Client: The target is human TATA-binding protein-associated factor 172 (BTAF1): AFLNKYKLHGILCDDMGLGKTLQSICILAGDHCHRAQEYARSKLAECMPLPSLVVCPPTLTGHWVDEVGKFCSREYLNPLHYTGPPTERIRLQHQVKRHNLIVASYDVVRNDIDFFRNIKFNYCILDEGHVIKNGKTKLSKAVKQLTANYRIILSGTPIQNNVLELWSLFDFLMPG

The starting nanobody is: EVQLVESGGGLVKPGGSLRLSCAASGFTFSDYAAAWFRQAPGKEREFVSAIWSGGDTTYADSVKGRFTISRDNAKNSLYLQMNSLRAEDTAVYYCATGSYFYPWQEGVEAFDYWGQGTLVTVSS

The two are predicted to dock like this:
């Protein structure tokens, strides 16, 4: 709520893990529902529909899709499981308009960055976001090309290392 | 409210140049793709060019190499520089943007907001 009110970016750390996914789904569903209702009522430009993106390890993309379906009606969040070989992903790109949430792995986002950097997202959530601690990797450079109204990093591991790791995370949170 | 207003159309001789402008208001213009479409008399509205939110551009084959799309975020303006104009470029040119974004979609159905159009006539 606080982050949404001030349009701030943030880092969510939850060693339990279970709470951060549910918290993220609540934030997404609440804001998307509010935007959709406000846009239908007022047609205000700041409420124009925008999709959200969840980026996570490949083993977790299915989990994210399942958790959204478990806790949320498709009228509030309708996820696209953006996965598979390049030919399947091209097919999925044609379906993005029918969904308000894209769930993809870090490698897939990096490989398809030209597609993803050309979408303005409402939320961009990096699950296990410590993977961008090193700002010099191809992955970190790709992820930093994403644009969104709100940027959230989820991590079960506290950020402990040097200034450069903090700088890389803040660079993503505060692109400019 | 979202508004798009085109300008810069007119009469030009074959081989000439024109620069179209589209003034946008009522939304954060740079967050969305913006596109030019055109409609010649008796024909359907067709894609000309787009600039996507990440800055990449696409062009219809018929205008590639002759037309250049650009955007000025400080002025909330979209431009189309048209060079080496031909008679078949005669049309009403429309500025468009979408409320939901699917990159590389070049059909009219991808764009929710349209300007009123500006006429370009290429004739001797």
């Amino acid at each position: 709520a606080f982050l949404n009110k001030y349009k701030l970016h943030g880092i969510l750390c939850d060693d339990m893990g279970l709470g951060k996914t549910l918290q993220s789904i609540c934030i997404l569903a609440g804001d998307h529902c509010h935007r959709a209702q406000e846009y239908a009522r007022s047609k205000l430009a700041e409420c124009m529909p925008l999709p959200s993106l969840v980026v996570c390890p490949p083993t977790l993309t299915g989990h994210w899709v399942d958790e959204v379906g478990k806790f949320c009606s498709r009228e509030y969040l309708n996820p696209l499981h953006y996965t598979g070989p390049p030919t399947e992903r091209i097919r999925l790109q044609h379906q993005v308009k029918r969904h308000n949430l894209i769930v993809a792995s870090y490698d897939v986002v990096r490989n398809d960055i030209d597609f993803f950097r050309n979408i303005k997202f409402n939320y961009c959530i990096l699950d296990e976001g410590h993977v961008i601690k090193n700002g010099k990797t191809k992955l970190s450079k790709a992820v930093k090309q994403l644009t969104a109204n709100y940027r959230i990093i989820l991590s079960g591991t506290p950020i402990q290392n040097n200034v450069l790791e903090l700088w890389s995370l803040f660079d993503f949170l505060m692109p400019g | 409210e979202v508004q798009l207003v085109e300008s810069g159309g007119g009469l030009v001789k074959p081989g000439g140049s024109l620069r179209l402008s589209c003034a946008a208001s009522g939304f954060t213009f740079s967050d969305y793709a913006a596109a030019w479409f055109r409609q010649a008399p008796g024909k359907e509205r067709e894609f000309v060019s787009a600039i996507w939110s990440g800055g990449d551009t696409t062009y219809a084959d018929s205008v590639k190499g002759r037309f250049t799309i650009s955007r000025d975020n400080a002025k909330n303006s979209l431009y189309l520089q048209m060079n080496s104009l031909r008679a078949e470029d005669t049309a009403v040119y429309y500025c468009a943007t979408g409320s939901y974004f699917y990159p590389w979609q070049e059909g009219v159905e991808a764009f929710d907001y349209w300007g009123q159009g500006t006429l370009v006539t290429v004739s001797s």

Consultant: Every structure and binding outcome here is predicted from a model of the interface, not measured.

Client: Numbering each chain sequentially, what do the binder replacements A33N in CDR1 and F101L and A110S in CDR3 do?

Consultant: The calculation favors this version no more than the start, which remains the current lead. Neither has a reliable placement on the target, so there are no contacts to compare.

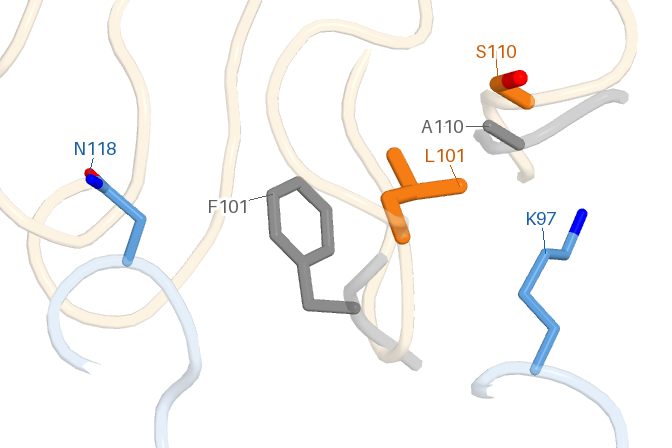
F101L and A110S near target K97 and N118, with old side chains gray, new ones orange and target residues blue. Here and below, any dashes link polar atoms that lie close in one sampled model; a bond that most other predictions lack is treated as absent in the text.

Client: What about A33T, F101L and Y102F?

Consultant: Expected affinity stays just as poor. The binding position is still uncertain, and the starting design is kept.

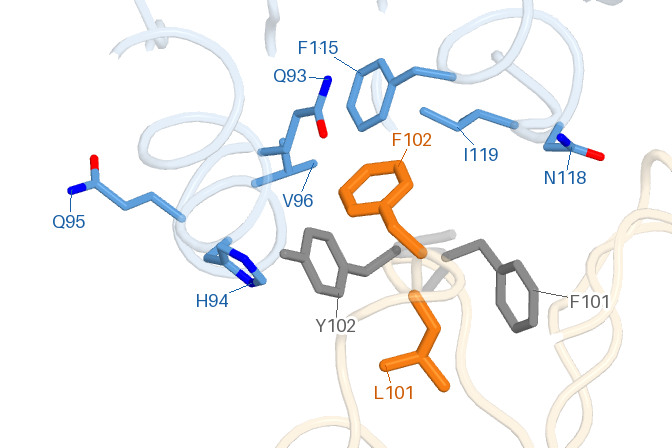
Y102F and F101L with target Q93 to V96, F115, N118 and I119.

Client: And S53M in CDR2, together with F101L?

Consultant: This step is favored by the calculation and becomes the current lead. The nanobody now takes a defined position, with its M53 against target N118, I119, K120 and T147. Binder L101 makes no lasting contact and rescued neither earlier step. I infer that the longer side chain at 53 supplies missing packing, although S53M is not tested alone.

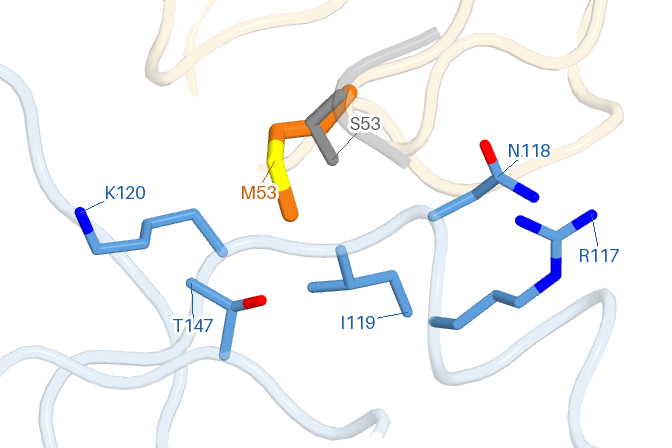
S53M with target R117 to K120 and T147.

Client: How does Y32Q in CDR1 fare?

Consultant: It is expected to reduce affinity sharply. Binder Y32 lies against target loop residues M48 and L50 and hydrogen-bonds to the M48 backbone. With glutamine, the model cannot place the nanobody reliably. Glutamine can form hydrogen bonds too, so the likely loss is the broad ring that covers those nonpolar side chains and positions the hydroxyl.

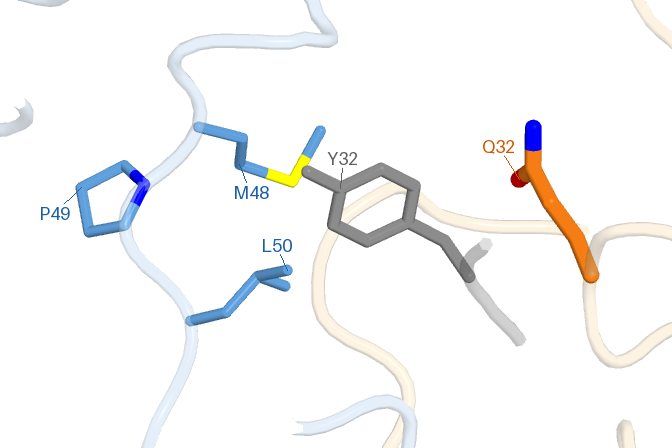
Y32Q with target M48, P49 and L50.

Client: What happens with M53R?

Consultant: The calculation strongly disfavors it. Methionine's packing against target N118, I119, K120 and T147 gives way to an uncertain binding position. Arginine brings bulk and positive charge near target K120 and R117, so repulsion or crowding is plausible.

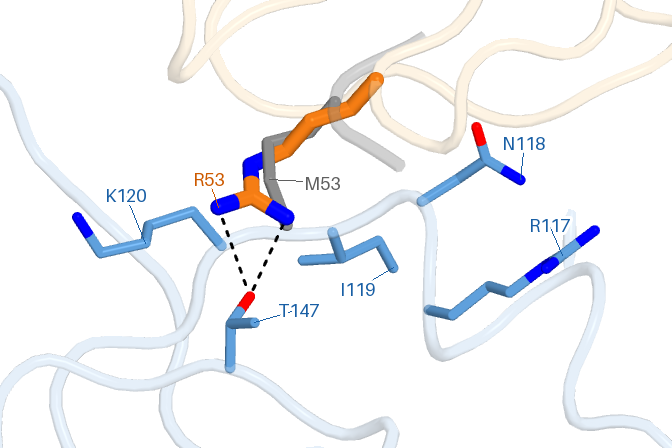
M53R with target R117 to K120 and T147.

Client: Suppose the step combines M53H, G54S and L101I.

Consultant: Expected affinity is about unchanged, so the current lead stays. Binder H53 touches target N118 and K120 and hydrogen-bonds to T147, but lacks methionine's contact with I119. Binder S54 keeps glycine's backbone bond to target N118 and adds hydrogen bonds to R117 and N118, while I101 stays out of contact. Elsewhere, binder D56 stops packing against target N118, and binder Y100 against target N100. Gains and losses may cancel.

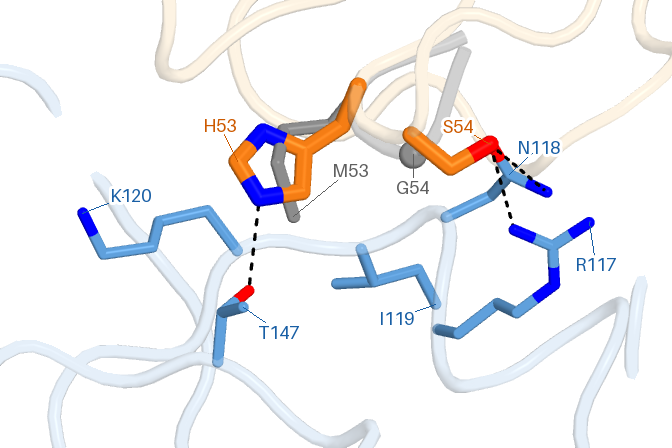
M53H and G54S with target R117 to K120 and T147.

Client: What about M53H with V108I and A110S?

Consultant: This combination is expected to enhance affinity greatly, and all three replacements enter the current lead. Binder H53 retains the packing against target N118, I119 and K120, and adds a hydrogen bond to T147 and a bond between its own backbone and that of N118. Binder W104 also reaches N118.

Position 108 makes no persistent contact either way, and S110 loses alanine's backbone bond to target K97. Histidine therefore looks like the main contributor, its ring offering both packing and polar atoms, but this step does not isolate it.

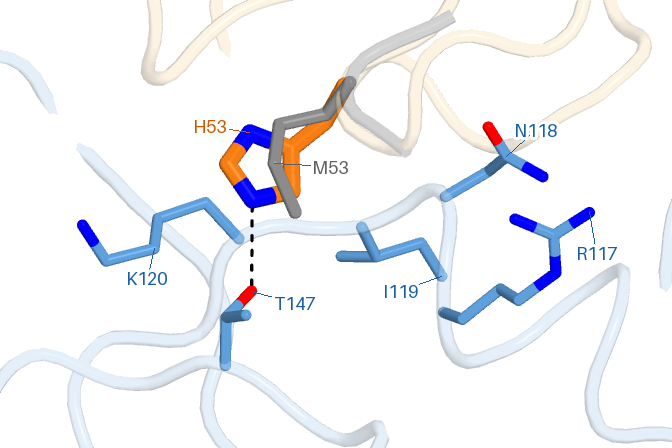
M53H with target R117 to K120 and T147.

Client: And H53Q, I108V and S110A?

Consultant: They are heavily disfavored by the calculation. No dependable binding arrangement remains to replace histidine's contacts. This variant differs from the earlier M53 lead only at position 53, so glutamine also falls short of methionine. A flexible polar side chain probably packs too poorly here.

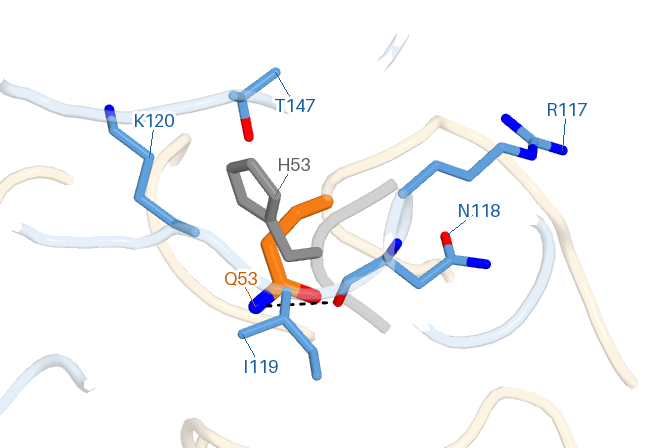
H53Q with target R117 to K120 and T147.

Client: What do L101I, I108V and S110A give?

Consultant: The calculation favors them, making this the current lead. Binder A110 rests against target V96, a nonpolar contact that serine lacked. Positions 101 and 108 still have no stable contact, yet other parts of CDR3 gain some: S99 hydrogen-bonds to the backbone of target P49, W104 meets target D114, and D112 forms a salt bridge with target R98. The replacements may together adjust the loop's shape.

This design also differs from the earlier M53H, G54S and L101I variant only in having glycine at 54. Serine there thus appears costly despite its extra hydrogen bonds.

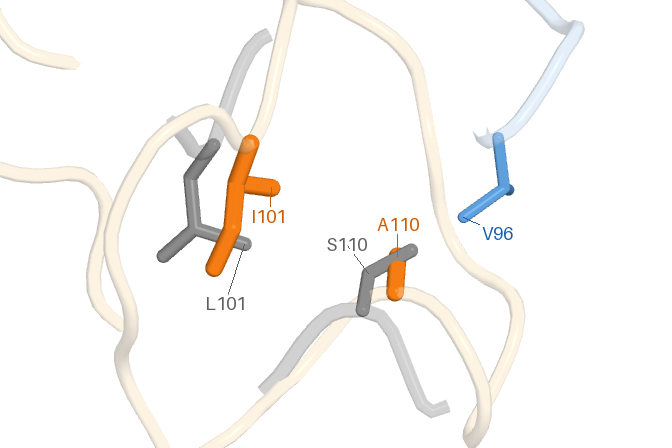
S110A and L101I with target V96.

Client: How do S99Y and I101L compare?

Consultant: Affinity is expected to drop steeply. Binder S99 sits against target P49 and hydrogen-bonds to its backbone, while its own backbone bonds to target R98. The variant has no trustworthy placement. Since earlier leads tolerate L101, the likelier cause is a tyrosine too large for serine's space.

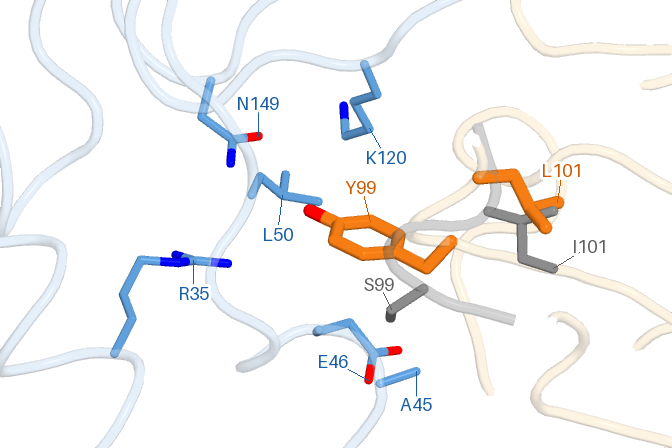
S99Y and I101L, with the old binder laid onto the new pose, near target R35, A45, E46, L50, K120 and N149.

Client: What about V108L and F111Y in CDR3?

Consultant: The pair is probably disfavored by the calculation, and the current lead stays. Neither position holds a contact with the target before or after, and binder W104 gains one with target F115. The contacts do not explain this result.

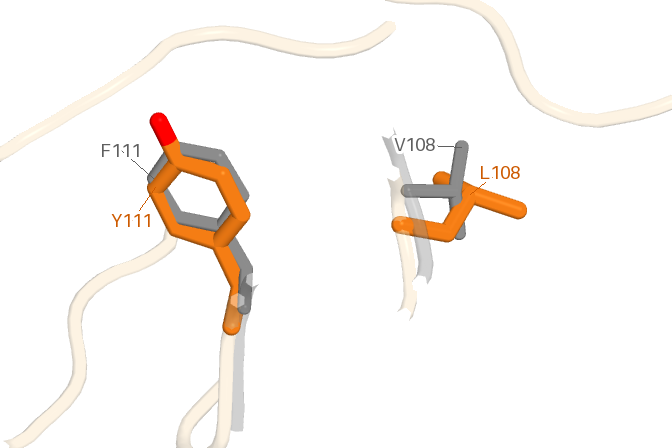
F111Y and V108L, with no target residue close enough to be drawn.

Client: And A34M in CDR1, with E109D and A110S?

Consultant: That step is expected to reduce affinity. Binder E109 and A110 both lean on target V96, whereas the shorter D109 and more polar S110 only graze target K97. Position 34 stays out of contact. Binder S99 also loses its bond to target P49, and W104 its contact with target D114. New contacts with target K43, A45 and M48 apparently do not compensate. Weaker CDR3 seating is plausible, but no single replacement can be blamed.

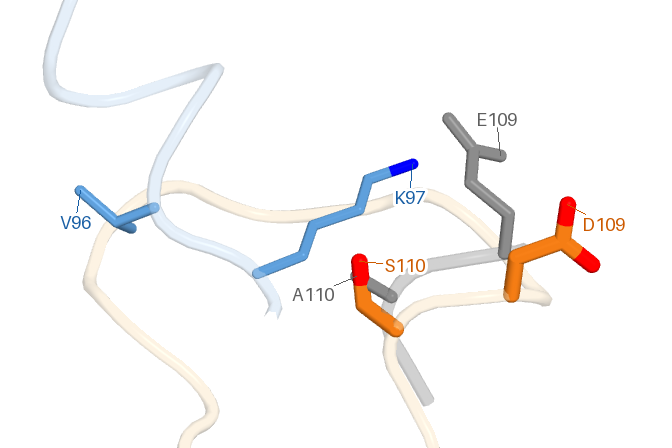
E109D and A110S with target V96 and K97.

Client: What does D31L in CDR1 do?

Consultant: The calculation disfavors it by a wide margin. Binder D31 both touches target K120 and forms a salt bridge with it. Leucine keeps the touch but cannot pair with the charge, which probably explains much of the loss. Binder Y32 also loses its hydrogen bond to the backbone of target P49, although contacts appear with target A45 and Q93.

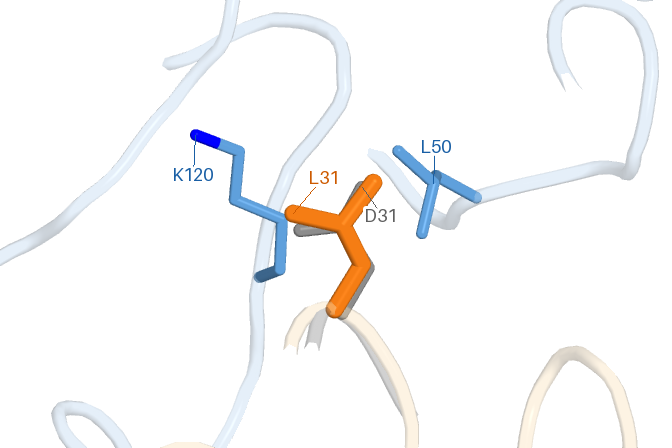
D31L with target L50 and K120.

Client: How about T58Y in CDR2?

Consultant: A large reduction in affinity is expected. Neither residue engages the target consistently. Binder W104 trades its packing against target D114 for a backbone hydrogen bond to target H94, which suggests an indirect shift, but the contacts leave the size of the loss unexplained.

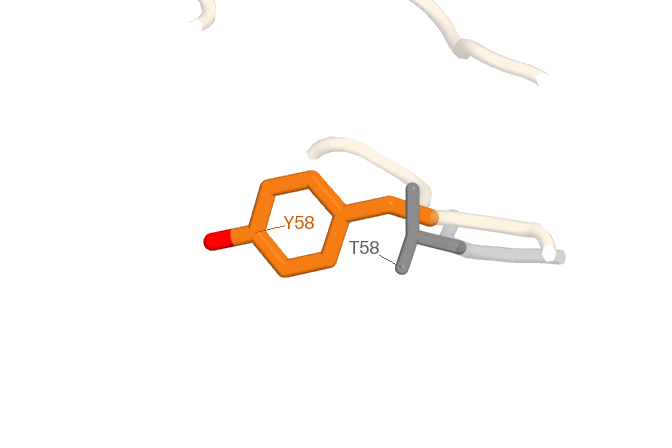
T58Y, with no target residue near enough to be drawn.

Client: Which design comes out best overall?

Consultant: The current lead, strongly favored by the calculation over the start, carries just two net replacements, S53H and F101I: EVQLVESGGGLVKPGGSLRLSCAASGFTFSDYAAAWFRQAPGKEREFVSAIWHGGDTTYADSVKGRFTISRDNAKNSLYLQMNSLRAEDTAVYYCATGSYIYPWQEGVEAFDYWGQGTLVTVSS

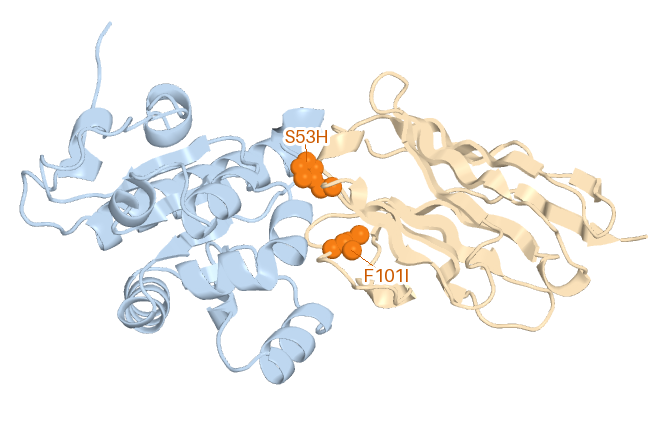
The whole final complex, with the target pale blue, the binder pale orange and the side chains that differ from the start as orange spheres.

Client: What does this target want from a binder?

Consultant: The predictions favor a side chain at binder position 53 that packs against target N118, I119 and K120 while hydrogen-bonding to T147. Histidine does both, and methionine offers the packing. Nearby, binder W52, G54, G55 and D56 gather around target N118. The acidic binder residues D31, D56 and D112 pair with target K120, R117 and R98 respectively, though only D31 is probed by a replacement. Against the target loop from M48 to L50, the preference is for an aromatic hydrogen-bond donor at 32 and, apparently, a small polar residue at 99.

In CDR3, the rings of Y100, Y102, P103 and W104 cover a target surface that includes P51, F115 and I119, and E109 and A110 rest on target V96. These roles come from modelled contacts rather than isolated replacements. The best design has isoleucine at 101, where any benefit is probably indirect.

The predictions argue against arginine or glutamine at 53, serine at 54, glutamine at 32, leucine at 31 and probably bulk at 99. They also disfavor tyrosine at 58, so a position without target contacts is not necessarily free to change.